# Reshaping a nanobody interface on a pyridoxamine 5'-phosphate oxidase domain protein

The starting design was a 125-residue nanobody modelled against a Patescibacteria protein containing a pyridoxamine 5'-phosphate oxidase N-terminal domain. All structures and binding outcomes described here were computed, and none was measured.

Target sequence: MNLSKQQQDTILRASSKALATYSDIHGLNVVPVSTINMVNHHVVLCNYFMNKTHENIVHDHHVALACWSDGCGIQMKGTAQYHESGDLFEHMREGVARIHPERTLRGIIVITVDHIFDISLPNGV

Starting nanobody: QVQLVESGGGVVQTGDSLMLSCTVSGHASYVQGVGWFRQTPRKQREFVAAINLVIDRVIYGNSVKGRFTVSRDNAKNMVYLRMNSLKPEDTAVYFCAVVFVDVKIIPNEEHYLYWGQGTQVTVSS

Structure prediction before any mutation:
Amino acid sequence: MNLSKQQQDTILRASSKALATYSDIHGLNVVPVSTINMVNHHVVLCNYFMNKTHENIVHDHHVALACWSDGCGIQMKGTAQYHESGDLFEHMREGVARIHPERTLRGIIVITVDHIFDISLPNGV
Amino acid sequence: QVQLVESGGGVVQTGDSLMLSCTVSGHASYVQGVGWFRQTPRKQREFVAAINLVIDRVIYGNSVKGRFTVSRDNAKNMVYLRMNSLKPEDTAVYFCAVVFVDVKIIPNEEHYLYWGQGTQVTVSS
């Protein structure tokens, strides 16, 4: 789906991000996410340290991603593809090496968003 | 591979305006941000401005704020630097460069992956 500029701004500026995955092998798994990009309305995440999350995605593409800061937030549900090669991966690997030289990009998670929900705190909480 | 070509440089008078263009080709949709830098022969490269291509947010260096503006043409994969009220101190080679990961990073030249060849701007008294 196409994301609005406001939705993309909320995603890119979020201080907190968590990715939920599931498979019959590992069950539910939730991990924090640090690096997030937008490419053609797809959400792209970096895998630096993920194991169960990577394996869950390979066996079941369905994911949920929450992004939030200061009472503003967004939840996305969709499907993910995992890549360890290709032009996008290689460009991002080089970019990560400049910004985070202490990390290795193991792969990228490309999320096609099917549903989006506002999870911001209501007025007068 | 992403390629960058700057154009629009030239010789102008103090107080004139000039518009530089940066054409981004080869996987332009992967690019998260474009930065403008300038170099004189005897100084370190100076940050001029950068744009977050996902949400069109722009950051300006202090020496150009209020005089320079950044815009883009998404259909043509072009980013523009409009320079108004030019001064002899603006004389430099101007470069554009790209960021593939996390445009929240302070606009340090070391985070930019690919660079153009540069275009000369000369401002006469």
């Amino acid at each position: 789906m196409n994301l609005s500029k406001q939705q993309q701004d909320t995603i890119l500026r979020a201080s907190s991000k968590a990715l939920a995955t599931y498979s019959d092998i590992h069950g539910l798994n939730v991990v924090p996410v640090s690096t997030i990009n937008m490419v053609n309305h797809h959400v792209v995440l970096c895998n630096y340290f993920m194991n169960k999350t990577h394996e869950n995605i390979v066996h079941d593409h369905h994911v949920a991603l929450a992004c939030w800061s200061d009472g503003c937030g967004i939840q996305m549900k969709g499907t993910a593809q995992y890549h360890e090669s290709g032009d996008l991966f290689e460009h991002m690997r080089e970019g990560v090496a400049r910004i985070h030289p202490e990390r290795t990009l193991r792969g990228i998670i490309v999320i096609t968003v099917d549903h989006i929900f506002d999870i911001s705190l209501p007025n007068g909480v | 591979q992403v390629q960058l070509v700057e154009s629009g440089g030239g010789v102008v008078q103090t107080g004139d305006s000039l518009m530089l263009s940066c054409t981004v080709s080869g996987h332009a949709s992967y690019v998260q941000g474009v930065g403008w830098f300038r170099q004189t022969p005897r100084k370190q490269r100076e940050f001029v401005a950068a744009i977050n291509l996902v949400i069109d947010r722009v950051i300006y260096g202090n020496s150009v704020k209020g005089r320079f503006t950044v815009s883009r043409d998404n259909a043509k994969n072009m980013v523009y630097l409009r320079m108004n009220s030019l001064k002899p101190e603006d004389t430099a080679v101007y470069f554009c460069a790209v960021v593939f990961v996390d445009v929240k990073i302070i606009p340090n030249e070391e985070h930019y992956l690919y660079w153009g060849q540069g275009t000369q701007v000369t401002v006469s008294s």

Numbering runs sequentially along each chain, without an antibody scheme. In the nanobody's CDR1, Tyr30 lay against target Val39, Asp87 and Leu88. In CDR2, Val54 and Ile55 rested on the target helix bearing Gln8 and Leu12, beside salt bridges from binder Asp56 and Arg57. In CDR3, Phe100 and Asp102 made backbone hydrogen bonds to Asn37 on a target strand, while binder Val101 nestled against the target helix running through Met92 and Ile99.

Each candidate was made from, and compared with, the best design so far, called the reference.

## Leu113Thr

Leu113Thr in CDR3 was predicted to stabilize the complex and became the reference. Leucine had leaned on target Glu94 and Arg98, whereas threonine kept only Glu94. Elsewhere, binder Tyr30 gained contact with target H91's side of the helix, packing against His91 itself. A small polar residue may suit these charged surroundings better than leucine.

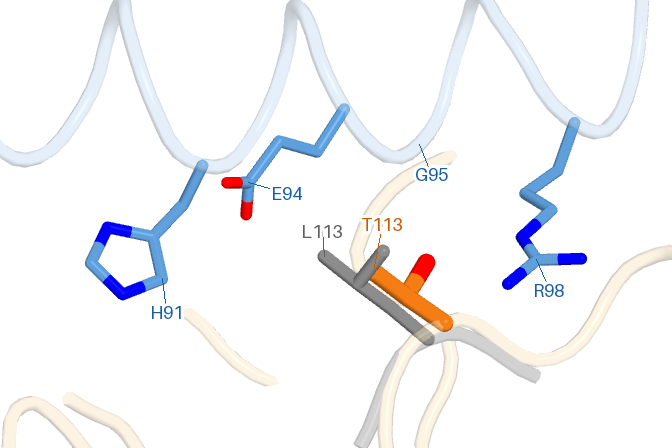
Leu113Thr beside target His91, Glu94, Gly95 and Arg98, with the old side chain gray, the new one orange and target residues blue. In every panel, a dashed line is a polar contact in that particular model; the text counts only contacts that most of the models share.

## His27Tyr, Ser29Thr, Val54Gln and Ile105Thr

This combination was computed to be unfavorable. Binder Val54 had fitted against target Gln8, Leu12 and Met38, but glutamine retained only Met38. Binder Tyr27 preserved histidine's packing while losing its hydrogen bond to target Asp87. Either loss could explain the result, since binder positions 29 and 105 had little or no contact before or after.

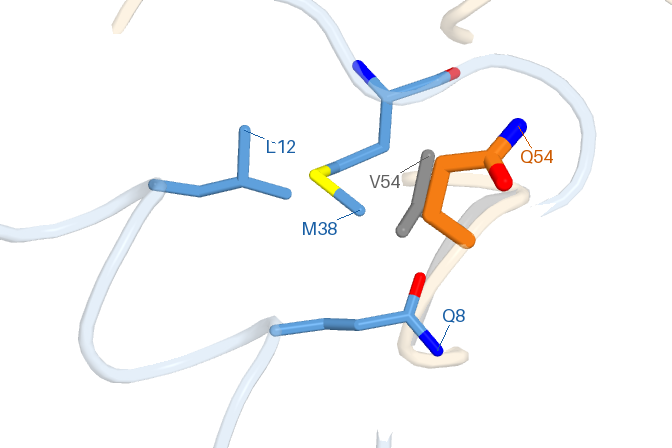
Val54Gln with target Gln8, Leu12 and Met38.

## Ser29Val

Ser29Val alone was predicted to destabilize the complex. Both side chains only grazed target Val39 and Asn40, and binder His27 even gained a hydrogen bond to target His91, so the contacts did not explain the decline.

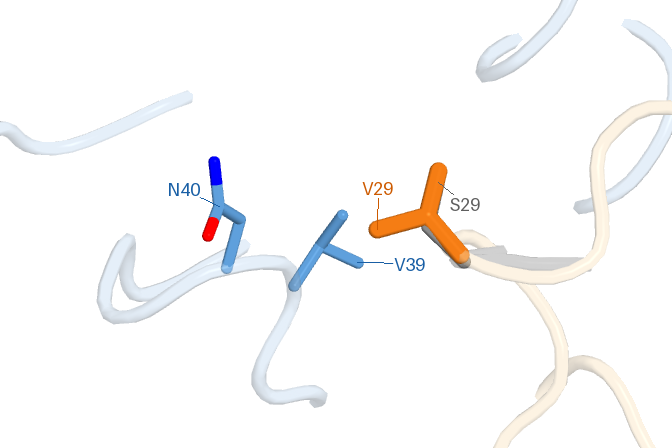
Ser29Val near target Val39 and Asn40.

## Tyr114Asp

Tyr114Asp was computed to be neutral and was not kept. It exchanged a hydrogen bond to target Glu94 for a negative charge close to that same acid. Repulsion would normally be costly, which suggested a forgiving position.

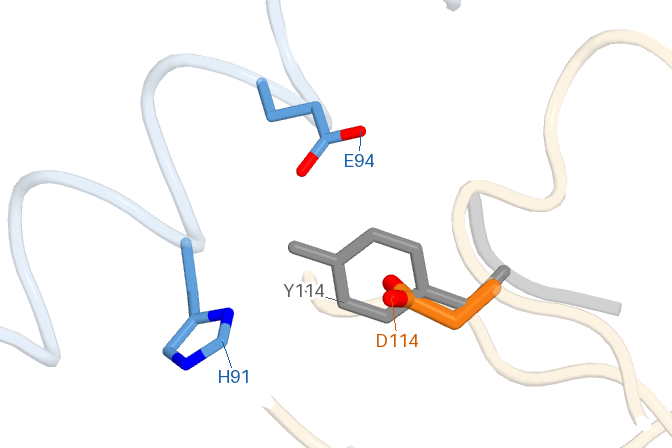
Tyr114Asp near target His91 and Glu94.

## Asp56Ile, Phe100Leu, Val101Pro and Lys104Tyr

Together these mutations were predicted to destabilize the complex severely, and no reliable binding arrangement emerged. In the reference, binder Asp56 had paired with target Lys5, Phe100 had touched target His91, and Val101 had met target Met92, Gly95, Val96 and Ile99. Proline restricts the backbone and might have disturbed the flanking hydrogen bonds to target Asn37, although its effect was not isolated.

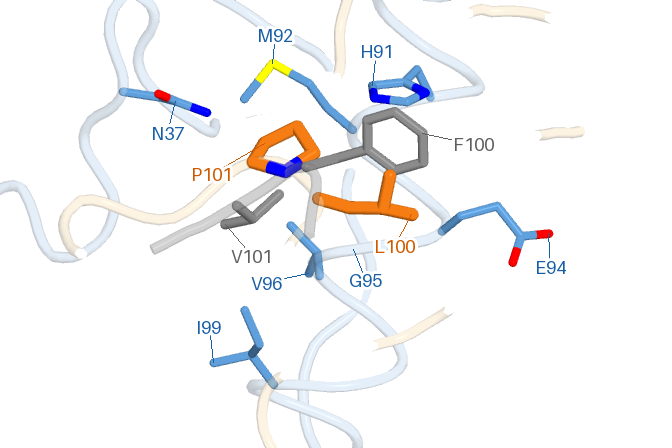
Val101Pro and Phe100Leu with target residues including Asn37, His91, Met92 and Ile99.

## His27Asn, Ser29Tyr, Val101Asn and Glu110Tyr

This candidate was computed to be strongly unfavorable and could not be placed on the target with confidence. Asparagine at binder position 101 offered a polar amide to the largely nonpolar patch that valine had covered. That mismatch was a plausible cause, but replacing binder His27, which had bonded to target Asp87, or enlarging binder Ser29 may also have mattered.

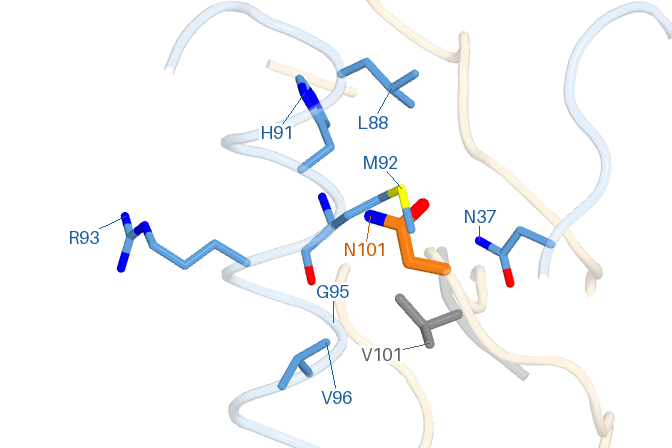
Val101Asn, laid onto the reference pose, with target residues including Asn37, Met92, Gly95 and Val96.

## Asp56Ser, Phe100Tyr, Asp102Phe and Tyr114Gln

Predicted stability was essentially unchanged by this set, so the reference stood. Binder Phe102 reached target Leu12, both backbone bonds to target Asn37 survived, and Ser56 replaced the salt bridge to target Lys5 with a hydrogen bond. However, binder position 114 lost target Glu94, and Val101 lost target Met92. Gains and losses may have cancelled.

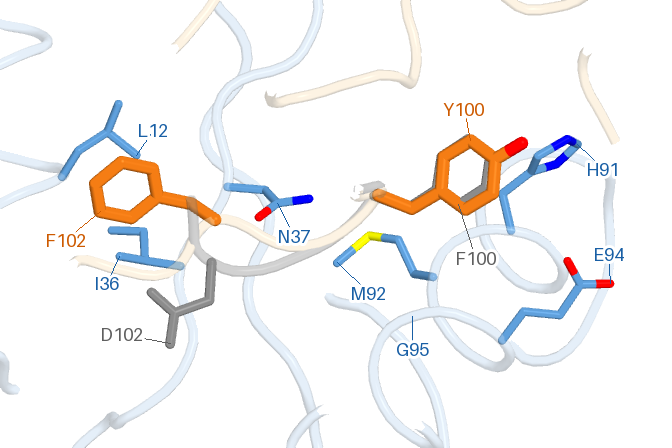
Phe100Tyr and Asp102Phe with target residues including Leu12, Asn37 and His91.

## Val101Ile and Asp102Tyr

This pair was computed to be favorable and was carried forward. Isoleucine kept all of valine's partners and, being one carbon larger, also reached target Thr35. Tyrosine preserved the backbone bond to target Asn37 and added packing against target Leu12, while binder Val2 gained contact with target His91. Fuller nonpolar packing probably helped, though neither mutation could be credited alone.

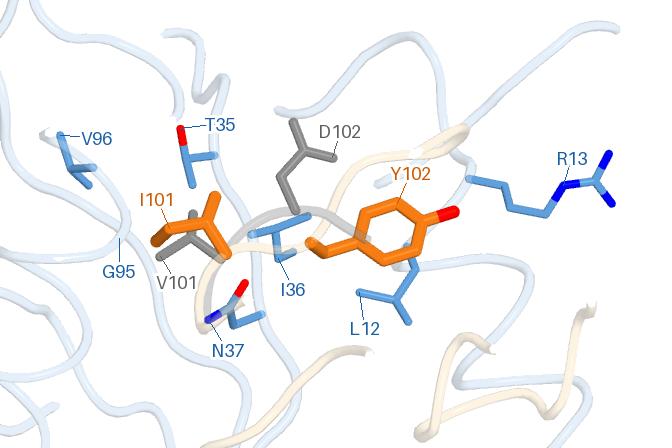
Val101Ile and Asp102Tyr with target residues including Leu12, Thr35, Asn37 and Val96.

## Arg57Met, His111Phe, Thr113Ser and Tyr114Asn

These mutations were computed to make little difference and were set aside. Binder Met57 gave up a salt bridge to target Asp9 but also removed a positive charge near target Arg13, possibly an even trade. Binder Phe111 touched target Ile99 as histidine had, Ser113 shifted from target Glu94 to Arg98, and binder Asn114 lost the hydrogen bond to target Glu94.

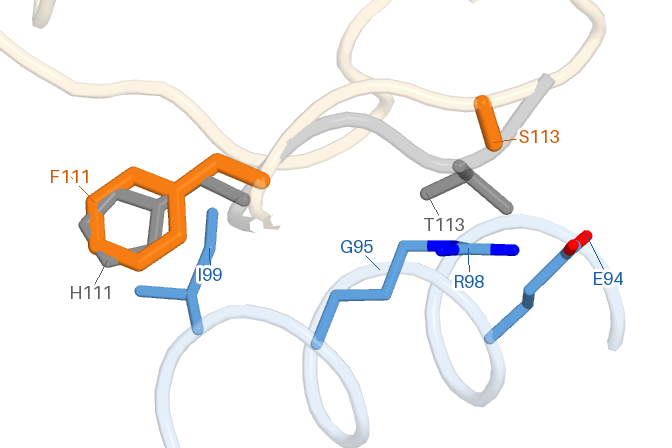
Thr113Ser and His111Phe with target Glu94, Gly95, Arg98 and Ile99.

## Tyr30Ser

Tyr30Ser was predicted to destabilize the complex. Tyrosine had spanned target Val39, Asp87, Leu88 and His91, whereas serine reached only His91, and binder Ser29 lost its hydrogen bond to target Asn40. A new hydrogen bond to target His91 apparently could not replace the ring's broad coverage.

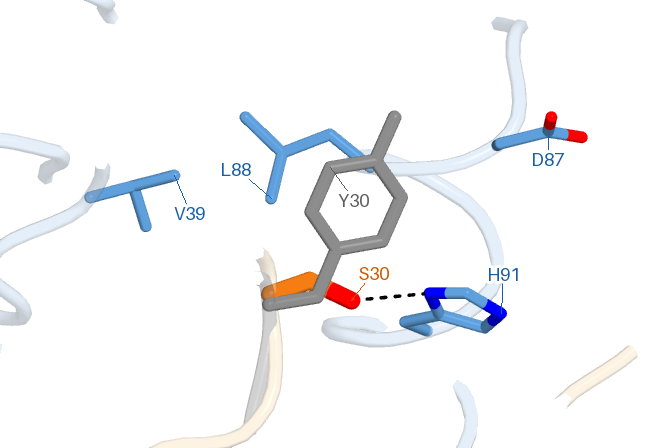
Tyr30Ser with target Val39, Asp87, Leu88 and His91.

## Ile55Val and Lys104Arg

The computed effect of this pair was neutral, leaving the reference in place. Valine still rested on target Gln8 and Asp9, and arginine reproduced lysine's packing on target Arg13 and hydrogen bond to its backbone. Similar side chains seemed to do similar work.

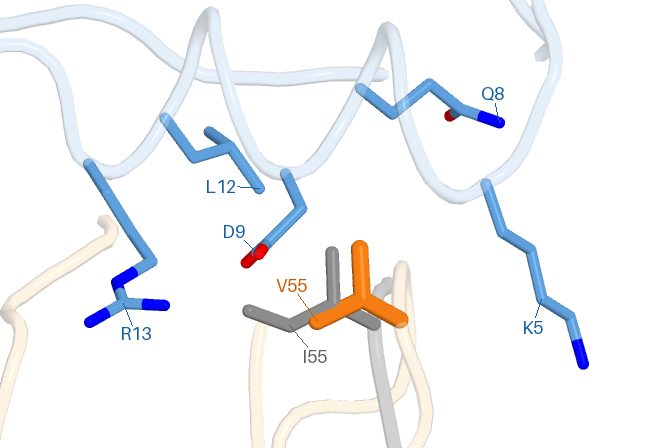
Ile55Val with target Lys5, Gln8, Asp9, Leu12 and Arg13.

## Tyr30Met, Val54Glu, Arg57Trp and Tyr114Thr

This set was predicted to destabilize the complex greatly, leaving no trustworthy model of its contacts. It removed the ring of binder Tyr30 and put a charge where Val54 had met target Leu12 and Met38. These were the likelier causes, because binder positions 57 and 114 had tolerated other substitutions, although bulky tryptophan could have contributed.

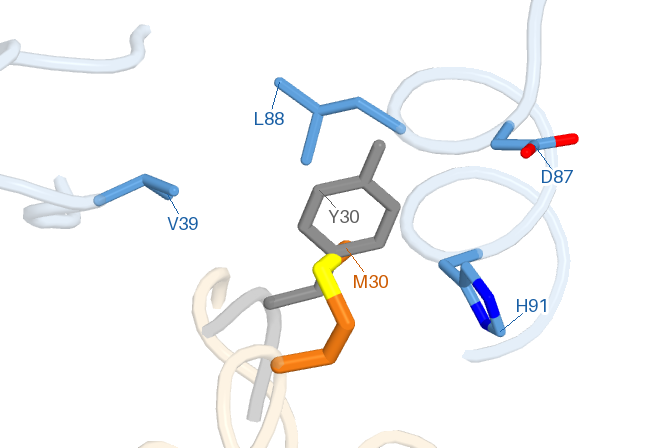
Tyr30Met with target Val39, Asp87, Leu88 and His91.

## Asn52Leu, Arg57Ser, Val103Thr and Tyr114Arg

This candidate was computed to be favorable and became the reference. Binder Arg114 formed a salt bridge with target Glu94 in place of tyrosine's hydrogen bond. Binder Ser57 shed both the pairing with target Asp9 and the like charge near target Arg13, and binder Ile55 shifted from target Gln8 onto Leu12 and Arg13. Binder Thr103 retained target Ile99, while position 52 still made no steady contact.

Better charge matching was a reasonable inference. Yet aspartate at position 114 had carried no evident penalty, so the salt bridge could not be assumed to explain the gain.

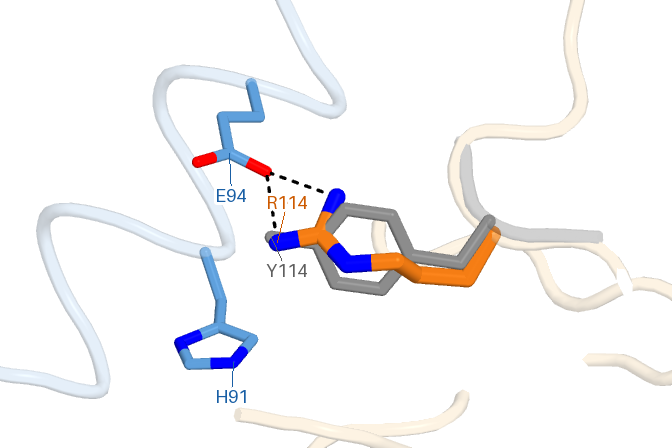
Tyr114Arg with target His91 and Glu94.

## Tyr102Phe

Tyr102Phe was predicted to leave stability about the same and was not adopted. Phenylalanine kept both the packing on target Leu12 and the backbone bond to target Asn37, suggesting that the hydroxyl was dispensable.

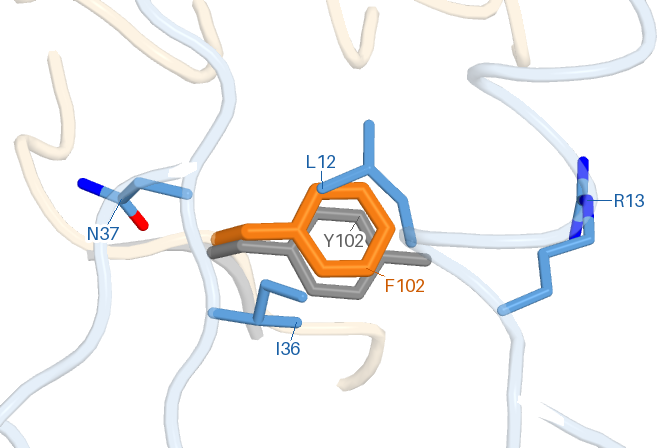
Tyr102Phe with target Leu12, Arg13, Ile36 and Asn37.

## His27Glu and Ile101Glu

These mutations were computed to be highly unfavorable, with no dependable placement of the nanobody. Binder His27 had bonded to target Asp87, which glutamate would be expected to repel. Glutamate in place of binder Ile101 would bring a charge against target Met92, Val96 and Ile99. Either mismatch could have been responsible.

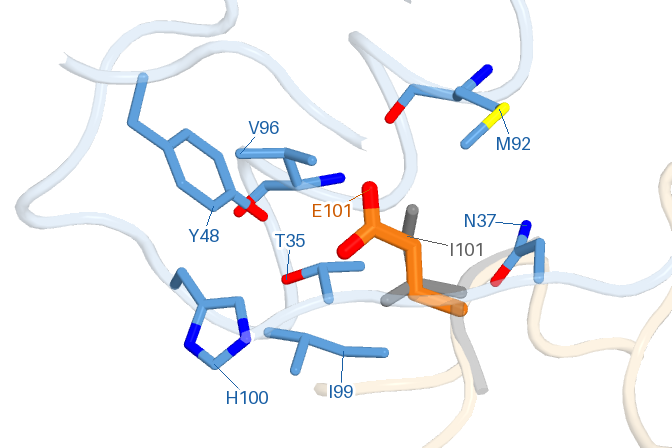
Ile101Glu, laid onto the reference pose, with target residues including Thr35, Met92, Val96 and Ile99.

## The resulting design and the target's preferences

The best design carried Asn52Leu, Arg57Ser, Val101Ile, Asp102Tyr, Val103Thr, Leu113Thr and Tyr114Arg. It was computed to be far more favorable than the start, with a confidently modelled interface.

Final nanobody: QVQLVESGGGVVQTGDSLMLSCTVSGHASYVQGVGWFRQTPRKQREFVAAILLVIDSVIYGNSVKGRFTVSRDNAKNMVYLRMNSLKPEDTAVYFCAVVFIYTKIIPNEEHYTRWGQGTQVTVSS

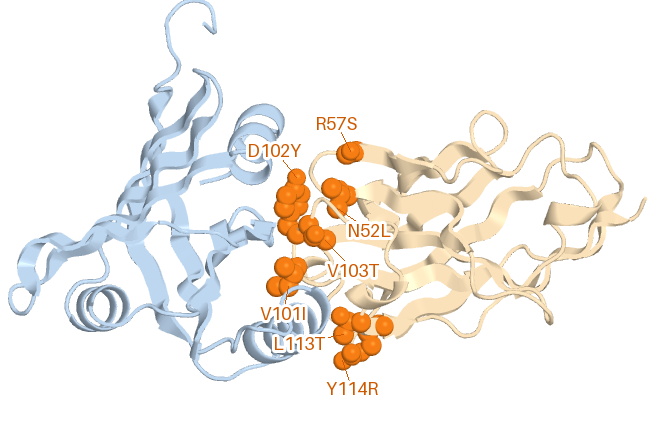
The final complex, with the target pale blue, the binder pale orange and side chains that differ from the start as orange spheres.

The predictions favored a binder built on nonpolar packing: isoleucine at 101 against the target patch around Met92 and Ile99, tyrosine at 30 spanning target Val39 to His91, and valine at 54 against target Leu12 and Met38. They also favored aromatic residues at 100 and 102, covering target His91 and Leu12 while their backbones bonded to target Asn37.

Around this core, the preferred design used polar residues, with histidine at 27 beside target Asp87, serine at 29 and 57, and threonine at 113 and arginine at the tolerant position 114 beside target Glu94. The predictions argued against serine at 30 and valine at 29. On the less direct evidence of combined mutations, they also argued against replacing binder His27, placing polar or charged residues at 54 or 101, and introducing proline at 101.